A glutamate on a helix, next to a patch of greasy side chains, marked the site on the target, an ABM domain-containing protein from Shewanella. Facing it was a 64-residue minibinder. Every structure and binding outcome here was computed, not measured.

Target sequence: MKITVFAQIKAHSGQSDALFNILKQLVSDTHTEAGCVEYTLHRSLDNANHFWMYEVWQSQAALDAHMASHHFNAFVVASEALVEKVEIHKSYAC

Starting binder: SMSLEGRIEFARRELRRLARIMFLSLIFGAAHYGIDISEEEIREIVEEVYRKALEKAVRRIREQ

The predicted pose of the binder on its target:
């Protein structure tokens, strides 16, 4: 079953351009994963510090592989001081 | 060479950095694996880990 993820990531004030660059790299790396159906970065029109990632994964196993990947864990390390808040919601298309 | 206070400040900064990494890893992990633990619970646990680690590091630095 495909898994849809809506992730909201908010940068600290003054850090949004740095976070944006790191998120772009994450998008590029994530598209190399065989289990990645969709991985699209969105930036809020209302607040340039707010981002959304729209993700679709072939299965829970594909999402598990993403979480274990070097590029995802590198993203966590690179962004640790830049991120103020994260909200993540898993769903399925019905 | 760093002073005593410099060594303590270095340890504090690096432990806080590791705590932020741990916090984000747990937030992403709990959400993605469907682990039923709240952000507030994760924050409390990570803060306690940081505090205990720093206390031990400072004690060891002062004993040198």
């Amino acid at each position: 079953m495909k898994i849809t993820v809506f992730a909201q990531i908010k940068a600290h004030s003054g850090q949004s351009d740095a976070l944006f660059n790191i998120l772009k790299q994450l998008v590029s790396d994530t598209h190399t994963e065989a289990g990645c159906v969709e991985y699209t970065l969105h930036r809020s029109l209302d607040n340039a510090n707010h981002f959304w990632m729209y993700e679709v994964w072939q299965s829970q196993a594909a999402l598990d592989a993403h979480m274990a990947s070097h590029h995802f864990n590198a993203f966590v390390v690179a962004s640790e001081a830049l991120v103020e808040k994260v909200e993540i919601h898993k769903s399925y298309a019905c | 060479s760093m002073s005593l206070e410099g060594r303590i400040e270095f340890a504090r900064r690096e432990l806080r950095r590791l705590a932020r990494i741990m916090f984000l890893s747990l937030i992403f992990g709990a959400a993605h694996y469907g682990i039923d633990i709240s952000e507030e619970e994760i924050r409390e646990i990570v803060e306690e880990v940081y505090r205990k680690a720093l206390e031990k590091a400072v004690r060891r630095i002062r004993e040198q």

That glutamate, Glu80, formed salt bridges with Arg17 and Arg20 on the binder's first helix. Further along, the binder's Leu24 lay against target Val76, Glu80 and Val83, its Phe28 sat among hydrophobic residues, and its His32 reached target Leu63 and Met67. Each step made swaps in the best design so far and was judged against it.

The first step examined Phe10Tyr + Arg51Glu. Predicted binding was essentially unaffected, and the starting design stayed. Neither position, on the first and second helix respectively, had a steady hold on the target before or after.

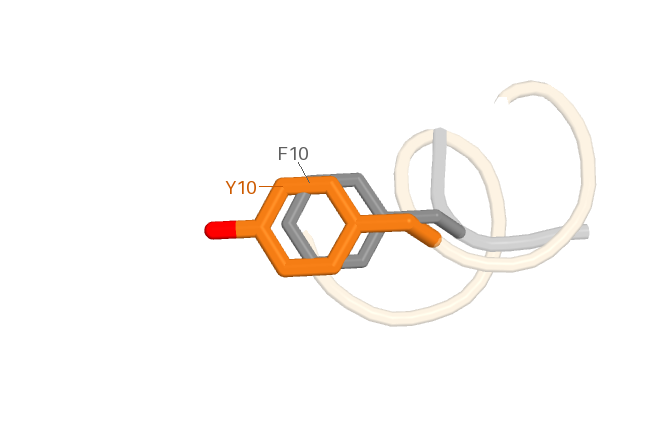
Phe10Tyr, with the old side chain gray and the new one orange; target residues, blue in other close-ups, are too distant to appear. Here and below, any dashes link polar atoms that lie close in one sampled model; the text counts only contacts that most of the models share.

Modelled with the target, Ile21Trp + Leu24Ser + Ile27Tyr seemed a far weaker binder. The original side chains had covered target Val76, Val77, Glu80, Val83 and Val86, and the variant could not be placed reliably. Bulky rings flanking a small polar serine may have fitted this valine-rich surface poorly.

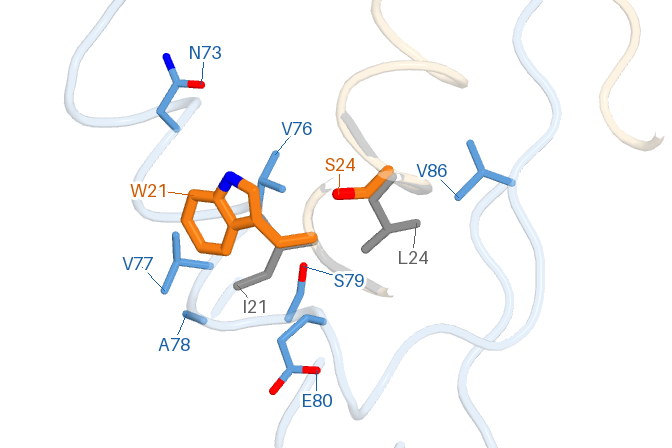
Ile21Trp + Leu24Ser, laid onto the earlier design's pose, near target Val76, Val77 and Glu80.

Arg17Val + Ser25Thr likely loosened binding, by the prediction, and left the binder's placement uncertain. Ser25 had only grazed target Val76, whereas Arg17 had paired with Glu80. Valine cannot form that salt bridge, a plausible cost.

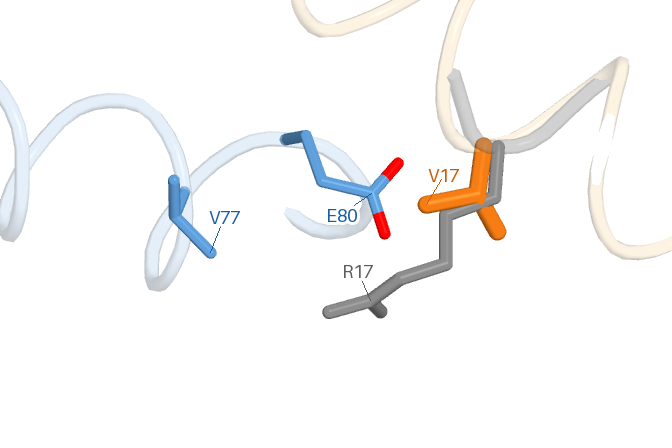
Arg17Val beside target Val77 and Glu80.

Next came Phe23Tyr + His32Tyr. Predicted binding was greatly enhanced, and both swaps were kept. Phe23 had made no lasting contact, but Tyr23 hydrogen-bonded to the backbone of target Val86. Tyr32 retained histidine's backbone hydrogen bonds to target Gln60 and Lys90, added packing against Val5 and His66, and hydrogen-bonded to Glu55. Each new hydroxyl apparently found a partner, though the credit could not be divided.

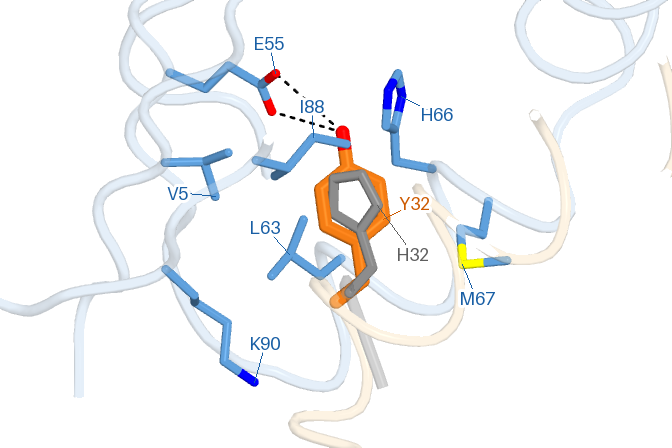
His32Tyr among target Val5, Glu55, Leu63, His66 and Met67.

The Arg20Lys + Leu24Val variant looked much weaker in the model, with no dependable pose. Arg20 had bridged to target Glu80, and Leu24 had rested on Val76, Glu80 and Val83. Both swaps preserved chemical class but shortened the side chain, so reach may have mattered.

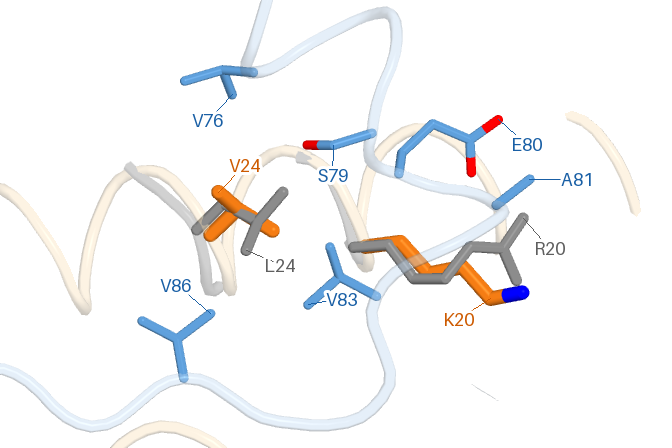
Arg20Lys + Leu24Val near target Val76, Glu80 and Val83.

Tyr33Lys + Val49Ile was predicted to bind more tightly, and became the best design so far. Lys33 still leaned on target Met67, as tyrosine had, and added a salt bridge to Asp64, while the binder's Tyr32 gained contact with target Phe72. Position 49, on the second helix, had no steady contact either way, making the new charge pair the likelier cause.

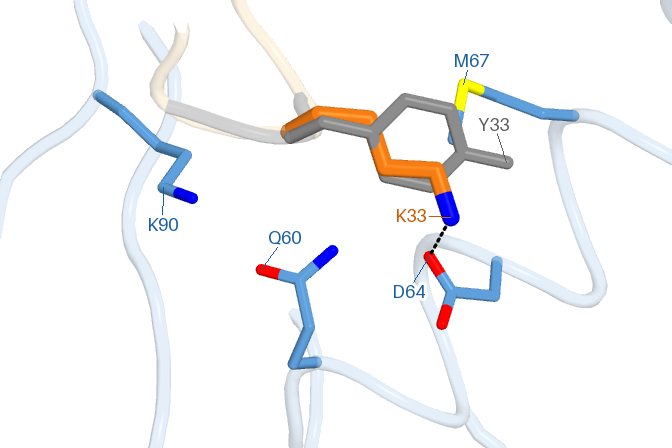
Tyr33Lys beside target Asp64 and Met67.

The following step tested Tyr23Gly + Leu24Val + Gly34Asp. Computed binding was sharply diminished. Gly23 lost the hydrogen bond to target Val86, and Val24 reached Val76 but no longer Glu80 or Val83. Asp34, in the binder's loop, gained a salt bridge to target Lys90, which apparently could not compensate.

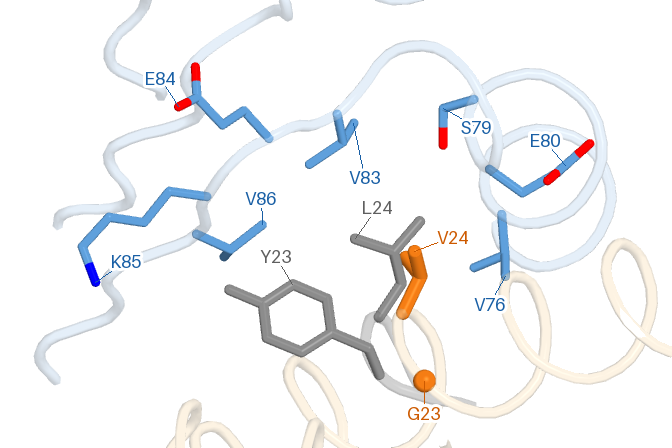
Tyr23Gly + Leu24Val near target Val76, Glu80, Val83 and Val86.

In the modelled complex, Phe28Asn + Arg43Asp appeared far weaker and had no trustworthy position. Phe28 had nestled among target Phe72, Phe75, Val86 and Ile88, unpromising surroundings for a small polar amide. Arg43, on the second helix, had hydrogen-bonded to the backbone of target Glu84, so either swap could have hurt.

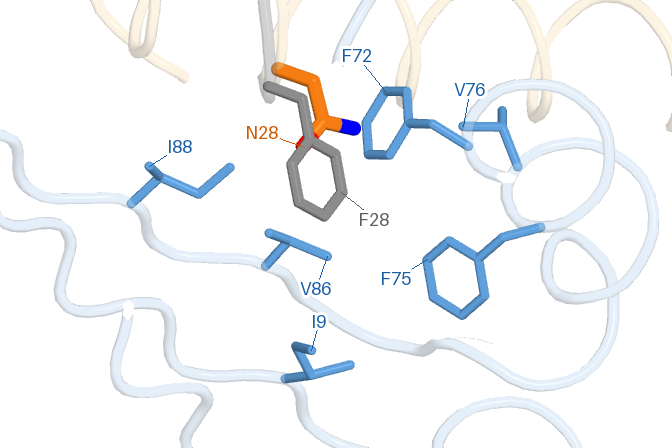
Phe28Asn among target Phe72, Phe75, Val86 and Ile88.

Leu24Lys + Ala31Lys + Lys33Gln gave a much looser binder in the prediction. Lys31 formed a salt bridge with target Glu87, but Lys24 gave up Val76 and Val83, and Gln33 held Asp64 by just a hydrogen bond. The binder's Arg17 also left target Glu80. New polar contacts seemed poor payment for the lost packing and charge pairs.

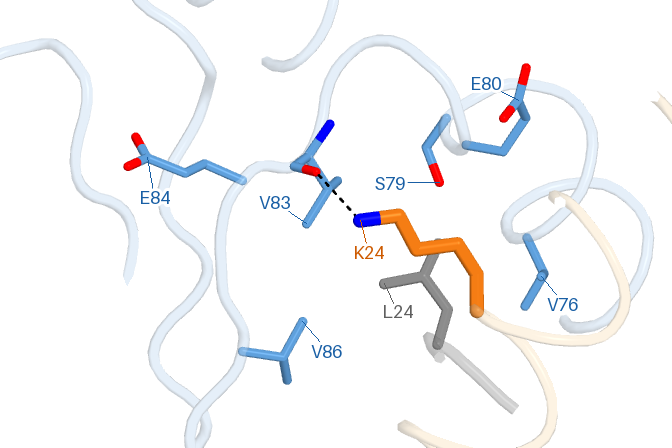
Leu24Lys near target Val76, Glu80 and Val83.

With Phe28Trp + Tyr32Gln, predicted binding fell steeply. Trp28 kept phenylalanine's partners and also reached target Ile9. Gln32 kept the backbone hydrogen bonds but lost target Glu55, Val5, His66 and Phe72. That suggested the missing tyrosine was responsible, although tryptophan was never tried alone.

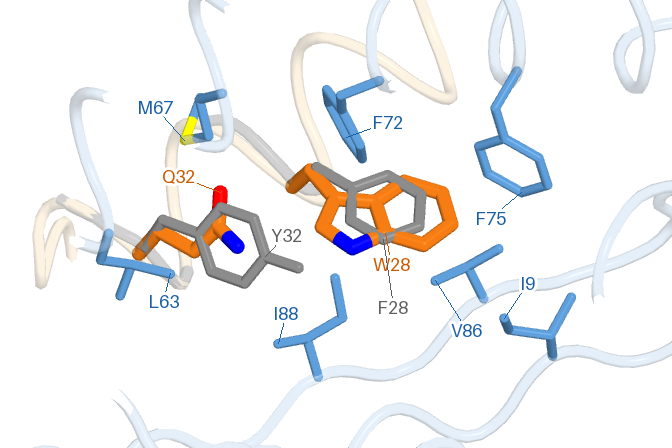
Phe28Trp + Tyr32Gln among target Ile9, Leu63, Met67 and Phe72.

The modelled Ser25Met + Ile27Val + Ala31Gly variant seemed a stronger binder and was carried forward. Met25 settled against target Val76, which serine had only brushed. The smaller Val27 and Gly31 drew back from target Ile88, while the binder's Tyr32 now packed against Ile88 and Glu55, and its Glu39 bridged to target Lys85. Trimming may have let the helix seat better, or methionine may have supplied the gain.

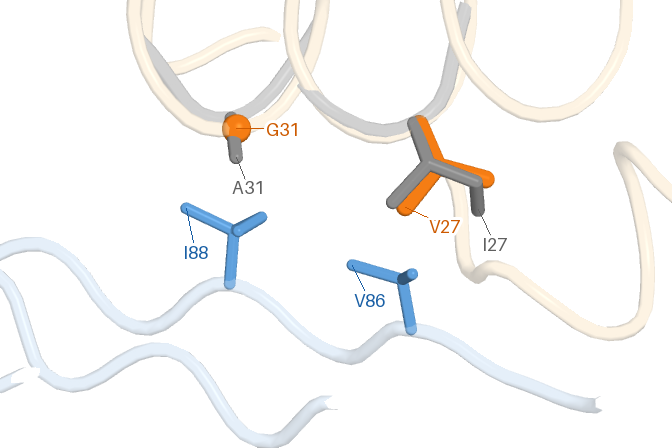
Ile27Val + Ala31Gly beside target Val86 and Ile88.

Relative to that design, Arg17Phe + Phe28Ile + Lys33Thr was expected to bind more loosely. Positions 17 and 33 lost their salt bridges to target Glu80 and Asp64. Ile28 touched target Phe72 and Ile88 but missed Phe75 and Val86, suggesting that it filled the space less well than a ring.

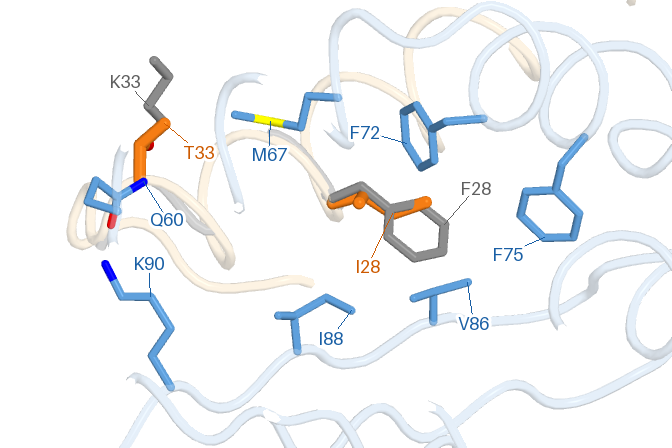
Phe28Ile + Lys33Thr near target Met67, Phe72, Phe75 and Ile88.

Another step examined Arg20Pro + Ile21Glu + Phe28Ile. Modelled binding was greatly diminished. Target Glu80 lost its salt bridges and faced a like charge in the binder's Glu21, while Ile28 again covered less than phenylalanine. Proline may also have strained the helix.

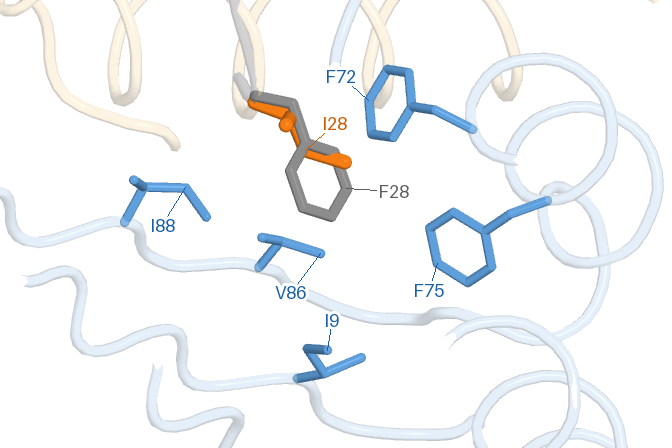
Phe28Ile among target Phe72, Phe75, Val86 and Ile88.

Arg17Tyr + Ile21Asn + Lys33His looked weaker when modelled with the target. Tyr17 and His33 still lay against target Glu80 and Met67 respectively, but neither formed a salt bridge, and Asn21 hardly reached the surface. Packing alone apparently did not replace charge.

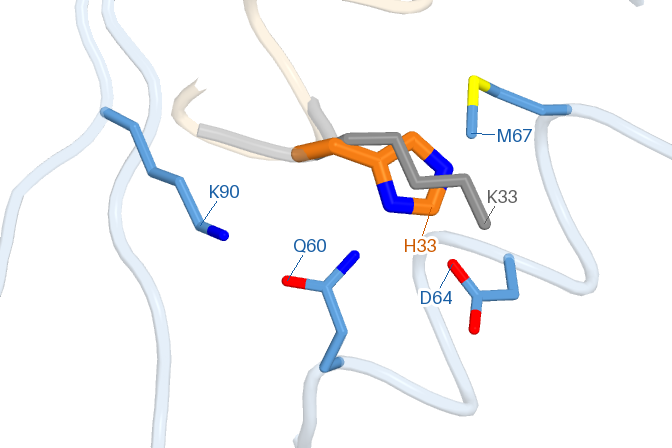
Lys33His beside target Asp64 and Met67.

Arg20Tyr + Lys33Met + Glu39Met likely made the binder far looser, according to the model. The new side chains all touched the target, but their predecessors' salt bridges to Glu80, Asp64 and Lys85 were gone. The binder's Tyr23 and Arg43 also lost their hydrogen bonds to the target backbone, probably adding to the cost.

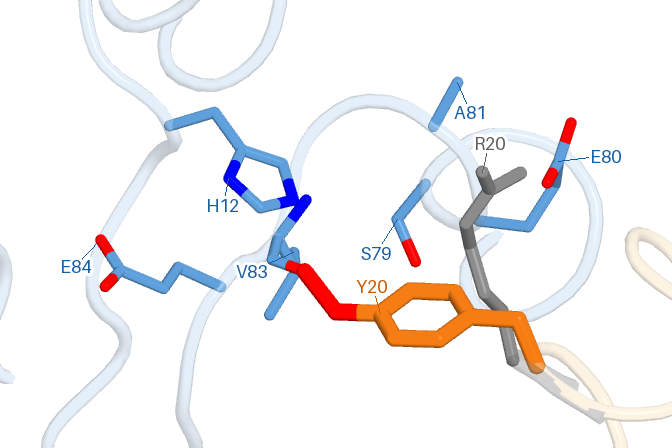
Arg20Tyr near target Glu80, Ala81 and Val83.

Then came Arg17Met + Ile21His + Leu24Val, and predicted binding declined. His21 hydrogen-bonded to target Glu80, but neither Met17 nor Arg20 formed a salt bridge there. Val24 again reached only target Val76. Either loss could have outweighed the new bond.

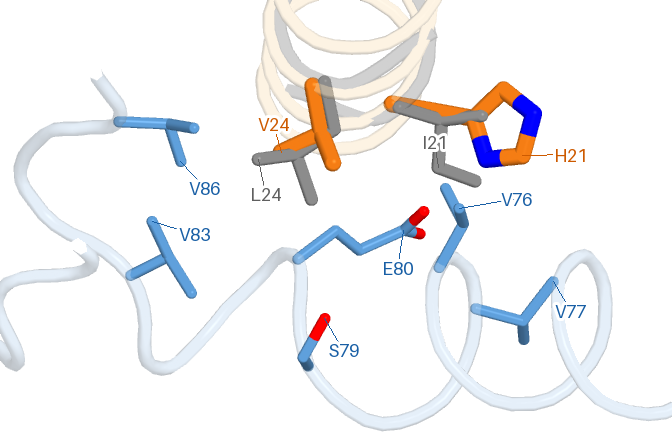
Ile21His + Leu24Val near target Val76, Val77, Glu80 and Val83.

The Gly29Ala + Glu39Ser variant seemed about the same in the model and was not adopted. Position 29 only skimmed target Met67 in either form. Ser39 gave up the salt bridge to target Lys85, but removed a like charge near Glu87 and hydrogen-bonded to the Val86 backbone, perhaps an even trade.

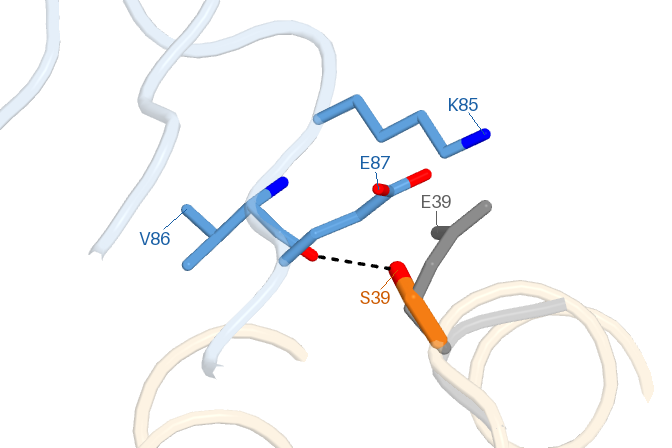
Glu39Ser beside target Lys85, Val86 and Glu87.

The best design overall carried Phe23Tyr + Ser25Met + Ile27Val + Ala31Gly + His32Tyr + Tyr33Lys + Val49Ile, and was predicted to bind far better than the start.

Final binder: SMSLEGRIEFARRELRRLARIMYLMLVFGAGYKGIDISEEEIREIVEEIYRKALEKAVRRIREQ

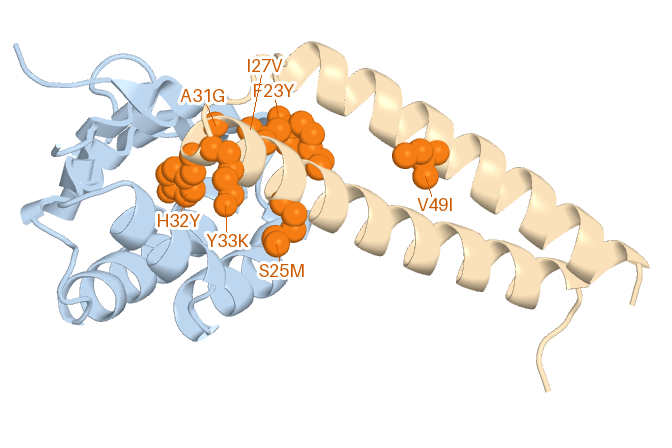
The final complex, with the target pale blue, the binder pale orange and the changed side chains as orange spheres.

For this target, the predictions favored a helix with a hydrophobic middle and positive charges at both ends of its contact face. In the middle, binder Leu24 covered target Val76 and Val83, and Phe28 met Phe72, Phe75, Val86 and Ile88. Tyrosines at binder positions 23 and 32 offered hydrogen bonds to the target's Val86 backbone and Glu55. At the ends, binder Arg17 and Arg20 paired with target Glu80, and Lys33 with Asp64. Methionine at 25 with small residues at 27 and 31 was favored as a set.

The swaps to avoid, all judged in combination, were shorter or polar side chains at binder position 24, loss of the ring at 28 or 32, and loss of positive charge at 17, 20 or 33. Extra salt bridges elsewhere did not rescue predicted binding in designs that gave up Leu24.